# Side-chain swaps in a minibinder against CutA

A histidine on a helix of the Synechococcus divalent-cation tolerance protein CutA sits at the center of this binding site, flanked by basic residues and a loop. An 81-residue minibinder lays its strands over that helix and runs its N-terminal tail along the loop. All structures and outcomes here are computed predictions, not laboratory measurements.

Target: MISGNSLQPMRLVLTTCADHASADQLARHLLERRLAACVSLLPITSCYHWQGELQQEQEVQMVIKTSADQLPRLLKAVSHRHSYEVPELVVLEACAAGSYGAWLLDAVDPR

Starting binder: NRKRNNRKLVKDAELDGVEFILFVDLDEEENLYRLYVDFMDDPSDELYFIAEAPADLTEKEIYGLYEEYLGDVKKLVEAFQ

The predicted pose of the binder on its target:
Amino acid sequence: MISGNSLQPMRLVLTTCADHASADQLARHLLERRLAACVSLLPITSCYHWQGELQQEQEVQMVIKTSADQLPRLLKAVSHRHSYEVPELVVLEACAAGSYGAWLLDAVDPR
Amino acid sequence: NRKRNNRKLVKDAELDGVEFILFVDLDEEENLYRLYVDFMDDPSDELYFIAEAPADLTEKEIYGLYEEYLGDVKKLVEAFQ
Repeated sequence: MISGNSLQPMRLVLTTCADHASADQLARHLLERRLAACVSLLPITSCYHWQGELQQEQEVQMVIKTSADQLPRLLKAVSHRHSYEVPELVVLEACAAGSYGAWLLDAVDPR
Repeated sequence: NRKRNNRKLVKDAELDGVEFILFVDLDEEENLYRLYVDFMDDPSDELYFIAEAPADLTEKEIYGLYEEYLGDVKKLVEAFQ
């Protein structure tokens, strides 16, 4: 049952790119292939330890919104097109509500 | 400090209703590209090896690998179905 007033399973995928150009190119690809309904790009500072040293890097956080059905294809596309060899890939299970949920499923429906 | 991806996409493709990504992965130690197929609807993480190629190929020559190995790719697609 896909109506504008129900909860629809969806997925959020978090991945981080080195810069806006890389994130923008990946986002455009995902949207054009209907693998994602929407991609939010957020400038971030990433802090982490690497080989005992604290690192602080400016990156771009991608928040990718897609359906449960498209998730496997999305993850393959991201892994092949991402500039990092081992990129952040965090998947969150979620529900999309109401008319937004209906829109999301239509946006990633393969044509 | 993040290690950059050594992969180069050759083609996002579809043959006989089967979608796949053809790409090369650079082996810096052996100084070779390895050409693989990754099937979009394969639930496993299996990559299917096609061939090795010189690491000094130009970008245009890398994109030409699809046509060069199309016969091998077609056999693999048939076997995948």

Each step modifies the template, the best design so far, and is compared with it. Swaps always name binder residues and carry forward only where stated.

1. N5K leaves the ranking about the same. In the tail, lysine keeps asparagine's backbone pairing with target S83 and adds hydrogen bonds to the backbone of target S79 and H80, with no evident benefit.

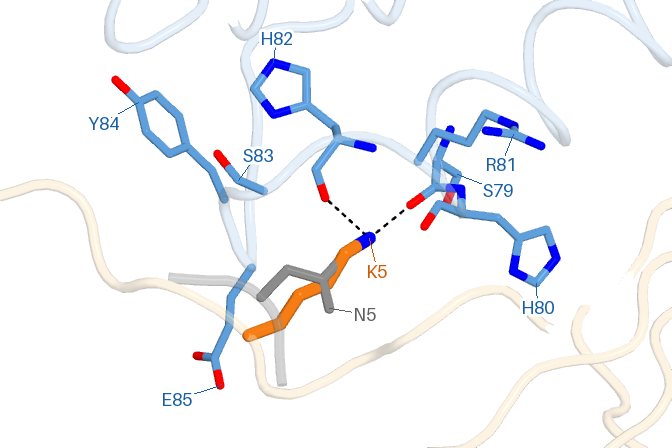
N5K beside target S79 through E85, with the old side chain gray, the new one orange and target residues blue. The close-ups each come from a single predicted structure, whose polar contacts are dashed; the text follows the consensus of the predictions, so the two can differ.

2. L9V+D45G is predicted to boost binding and becomes the template. On the first strand, leucine only grazed target R81, whereas valine rests against both H80 and R81. Binder loop position 45 has no lasting contact either way. Valine, a good strand former, is the likelier contributor, though the swaps are not separated.

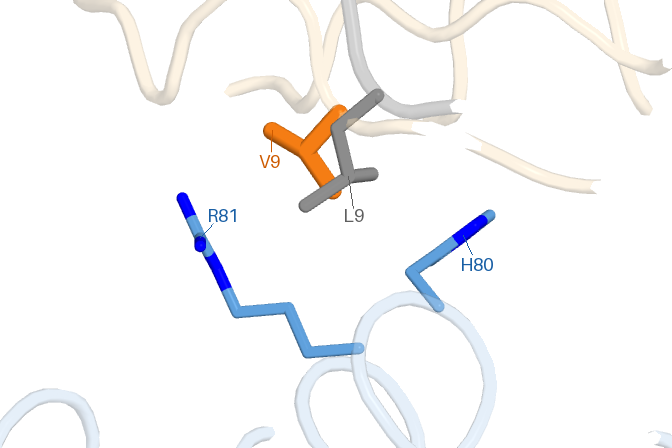
L9V with target H80 and R81.

3. N1G+K3R+R7T ranks better and is carried forward. Glycine gives up the tail tip's hydrogen bonds to target Y48, Q55 and E57, while arginine keeps the backbone pairing and salt bridge with target E85. On the first strand, threonine bonds to the backbone of target H80, replacing arginine's contacts with that residue. These changes do not readily explain the gain.

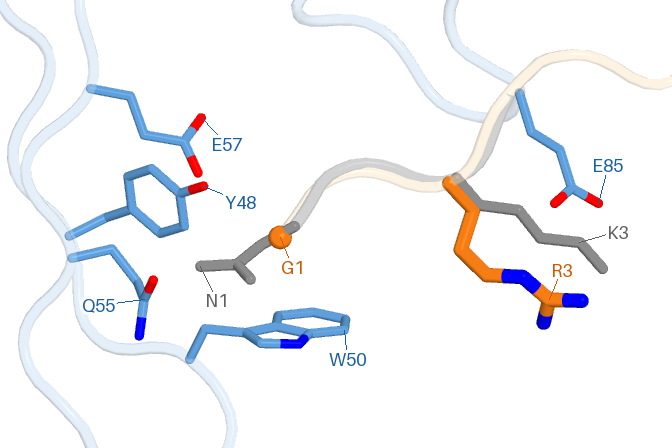
K3R and N1G with target Y48, W50, Q55, E57 and E85.

4. R3K+D12N+I21F is disfavored by the calculation. Position 3 lets go of target E85, and neutral asparagine on the first strand loses the salt bridges to target R33 and R81. Phenylalanine on the second strand reaches target K76 and A77, but the binder shifts and its N5 loses its hydrogen bonds. No single swap can be blamed.

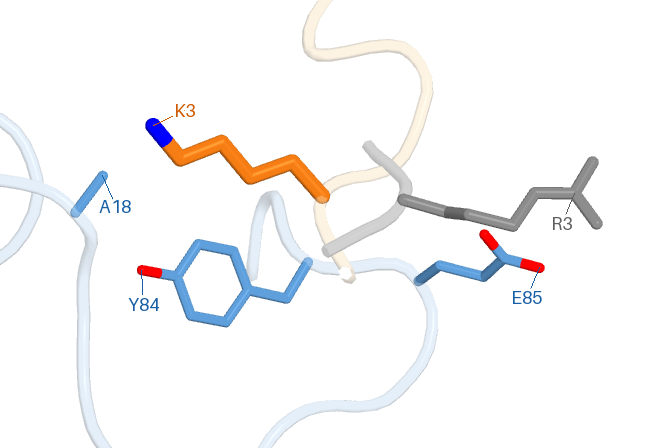
R3K with target A18, Y84 and E85.

5. For R2Y+N5F+F23Y, the predicted effect is negative. Binder Y2 trades a salt bridge with target E59 for contacts with W50 and E85, and binder Y23 still lies against target H80. Binder F5 leaves the target loop, and R3 and T7 lose their bonds too. Phenylalanine's lack of side-chain hydrogen bonding plausibly helps unseat the tail.

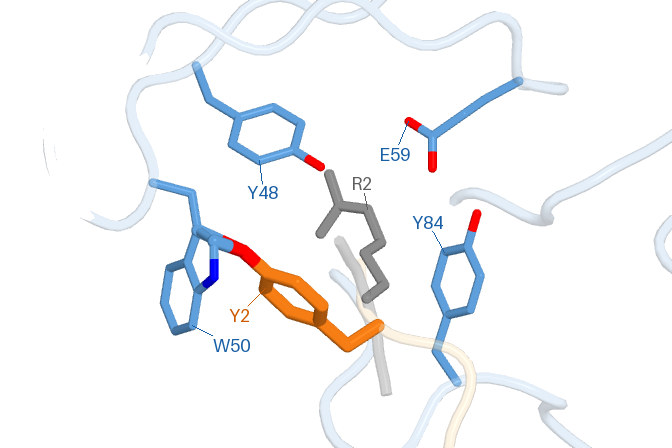
R2Y with target Y48, W50, E59 and Y84.

6. D38E+F39I is predicted to weaken binding. On the third strand, glutamate keeps the hydrogen bond to target H80 but loses the packing there and the salt bridge to K76. Isoleucine preserves the backbone bond to target K76. The longer acid may fit poorly, although losing the aromatic ring could also matter.

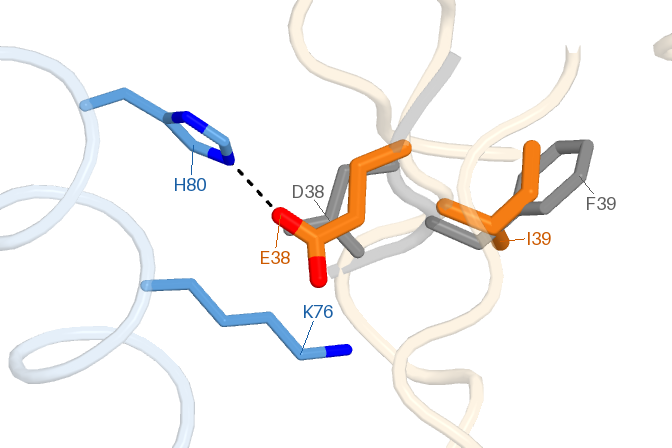
D38E and F39I with target K76 and H80.

7. T58S makes little difference to the prediction. Neither side chain engages the target from this binder loop, and both are small and carry a hydroxyl.

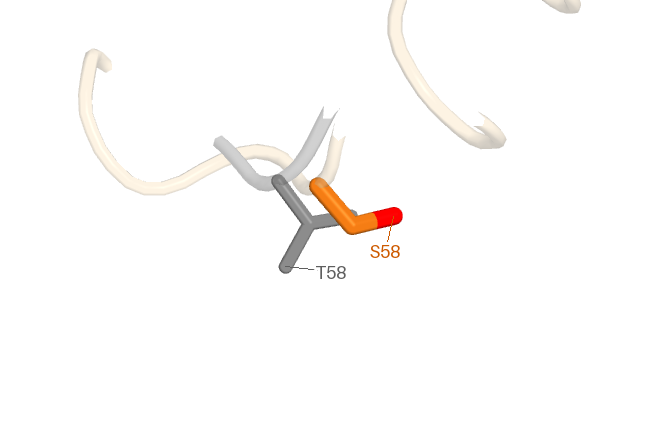
T58S, with no target residue near enough to draw.

8. N5R ranks about level with the template. Arginine retains the backbone pairing with target S83 and bonds to the backbone of S79, H82 and Y84, while binder T7 loses its hydrogen bond. As with lysine, a side chain that donates hydrogen bonds seems an adequate substitute.

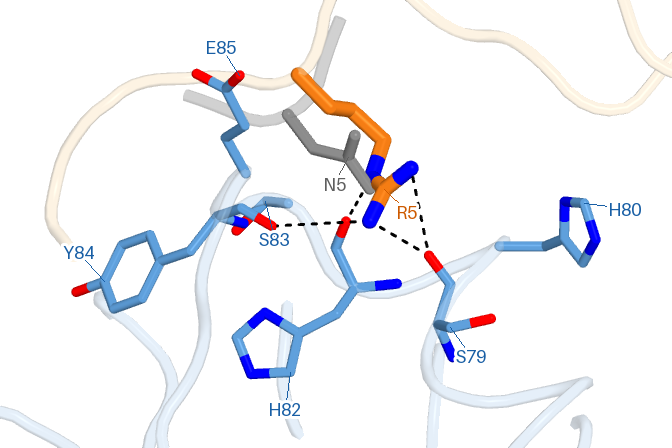
N5R with target S79, H80 and H82 through E85.

9. E19R+I21V ranks far worse. Both lie on the second strand, where valine still touches target H80 but arginine forfeits glutamate's salt bridges to target R33 and R73. Binder T7 and D12 also lose contacts. Placing a positive charge opposite a basic patch is a likely part of the cost.

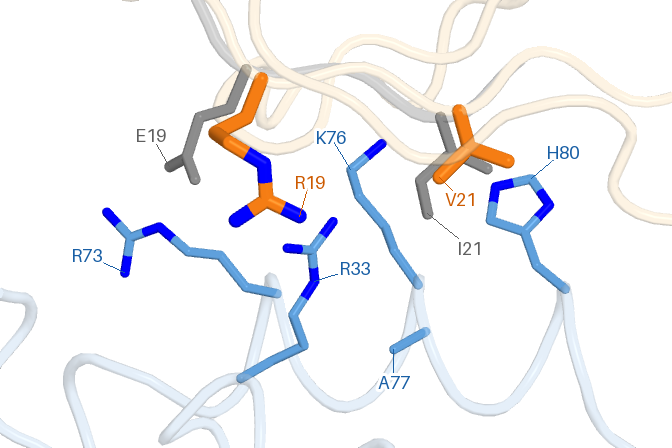
E19R and I21V with target R33, R73, K76, A77 and H80.

10. V9E+D12Q+D41E is strongly disfavored by the calculation. In the template, V9 nestles against target H80 and R81, D12 pairs with target R33 and R81, and loop residue D41 pairs with target R73. The variant cannot be placed reliably on the target, so its contacts cannot be interpreted.

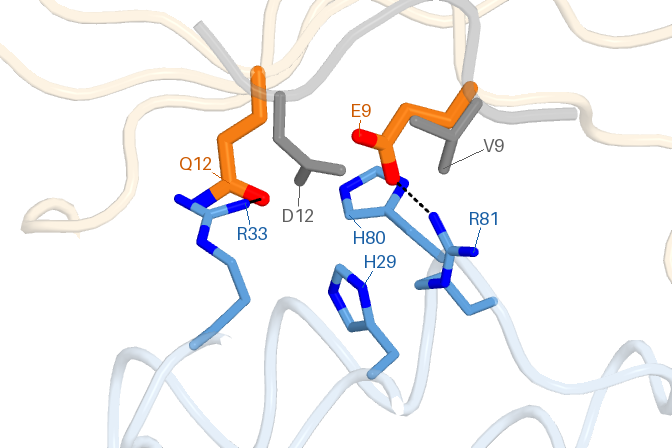
D12Q and V9E with target H29, R33, H80 and R81.

11. The predicted effect of F23L is roughly neutral. Leucine on the second strand takes over the packing against target H80, and binder T7 goes from hydrogen bonding with that histidine to leaning on it. In this template, a smaller hydrophobic group appears sufficient.

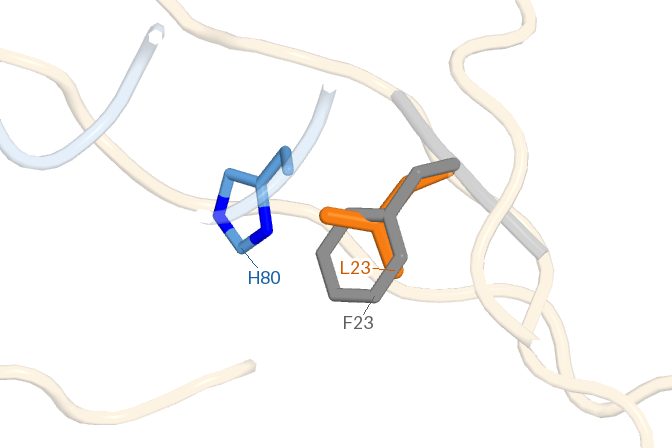
F23L with target H80.

12. D12N alone is predicted to diminish binding. Asparagine still lies against target R33, but the salt bridges to R33 and R81 vanish. Because the amide is nearly the same shape as the acid, charge is probably what counts here.

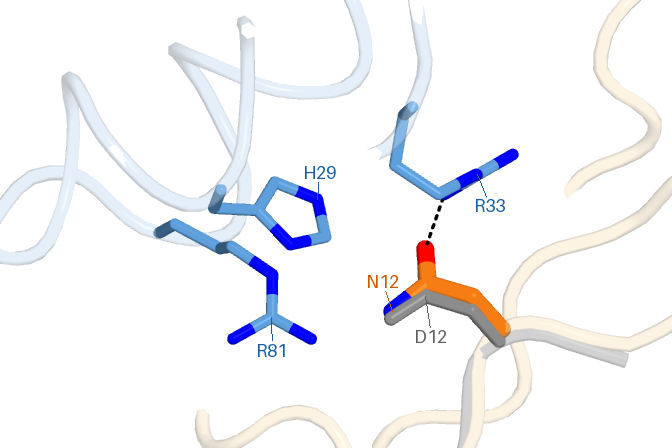
D12N with target H29, R33 and R81.

13. E19R by itself ranks worse. The salt bridges to target R33 and R73 give way to a positive charge near R73, suggesting repulsion, and binder T7 loses its hydrogen bond. The drop is smaller than in step 9, so I21V probably added to that loss.

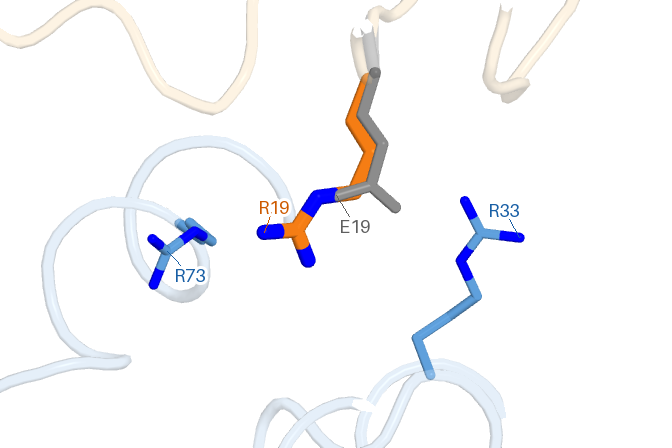
E19R with target R33 and R73.

14. G1N leaves predicted binding essentially unchanged. Restoring asparagine recovers a hydrogen bond to target Q55, where glycine only skimmed the surface nearby. The tail's tip appears to contribute little.

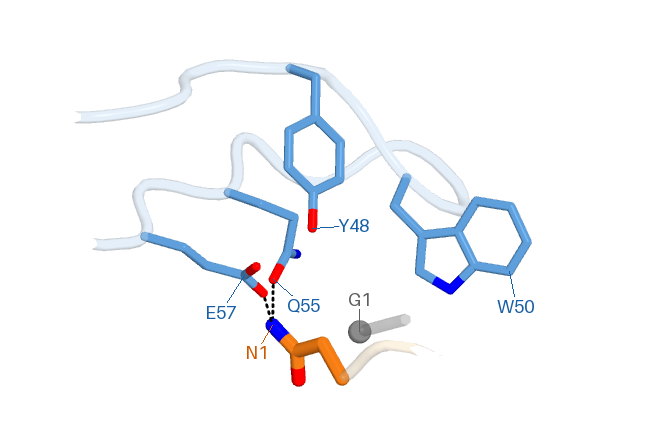
G1N with target Y48, W50, Q55 and E57.

15. T7E is predicted to strengthen binding and joins the template. Threonine bonded to the backbone of target H80, whereas glutamate bonds to its side chain, and binder R2 gains packing against target Y48. A longer hydrogen-bond acceptor may reach the histidine ring more easily.

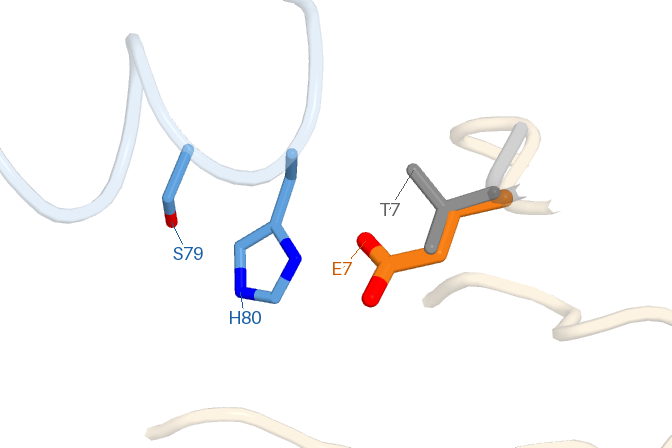
T7E with target S79 and H80.

16. E7Q ranks about the same, so glutamate stays. Glutamine keeps the hydrogen bond to target H80, suggesting that reach and hydrogen bonding matter more here than negative charge.

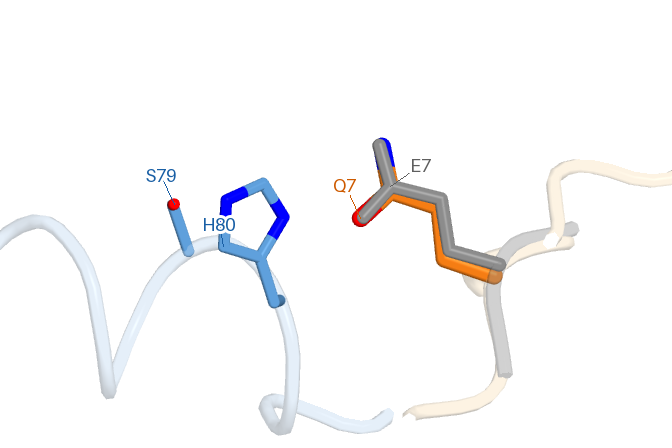
E7Q with target S79 and H80.

17. F23L, now on the template carrying E7, is predicted to weaken binding sharply. Leucine still meets target H80, but binder R2 slips off target Y48 and binder N5 loses its bonds to target S79 and H82. Only position 7 differs from step 11, so positions 7 and 23 may be coupled through the histidine they share, though the local contacts do not show how.

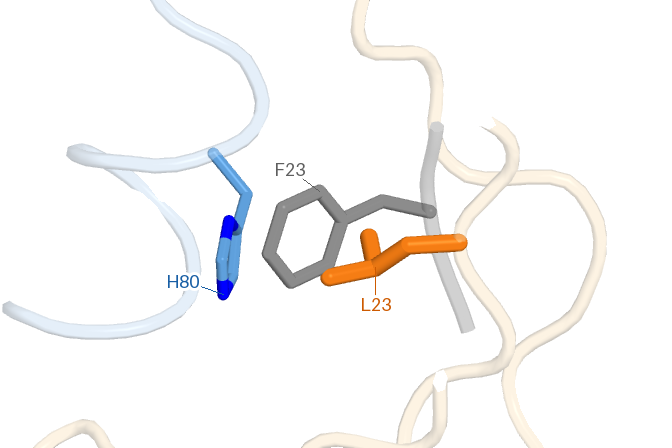
F23L with target H80.

The best design is the template from step 15. It carries N1G+K3R+R7E+L9V+D45G relative to the start, ranks far better than it and has a confidently predicted interface.

Final binder: GRRRNNEKVVKDAELDGVEFILFVDLDEEENLYRLYVDFMDDPSGELYFIAEAPADLTEKEIYGLYEEYLGDVKKLVEAFQ

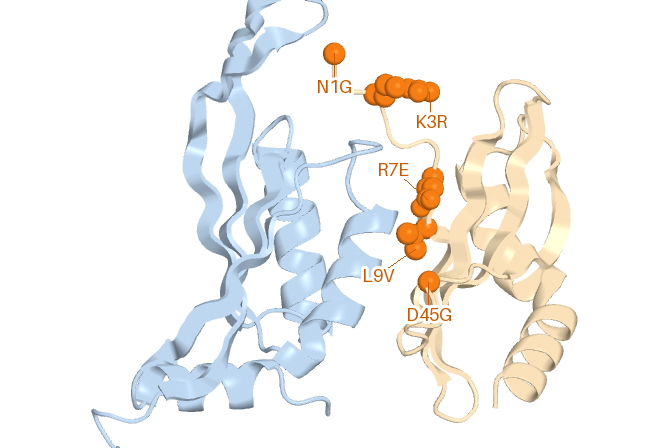
The final complex, with the target pale blue, the binder pale orange and side chains that differ from the start as orange spheres.

The predictions favor a binder that surrounds target H80 with hydrophobic side chains (V9, I21 and F23) and hydrogen-bond partners (D38, and glutamate or glutamine at 7). Around this core, they favor acids facing the target's basic residues: binder D12 toward R81 and R33, E19 toward R33 and R73, D38 toward K76 and D41 toward R73. Single swaps support this most directly at 12 and 19.

In the favored tail, binder R2 pairs with target E57 and E59, binder R3 holds target E85, and a hydrogen-bond donor at 5 (asparagine, lysine or arginine) grips the target's backbone. Binder positions 1 and 58 tolerate the alternatives tried.

The calculations argue against neutralizing binder D12, reversing the charge of E19, or shrinking F23 when E7 is present. Less certainly, since they come only in combinations, they also disfavor aromatics at 2 and 5, resizing I21 and lengthening D38.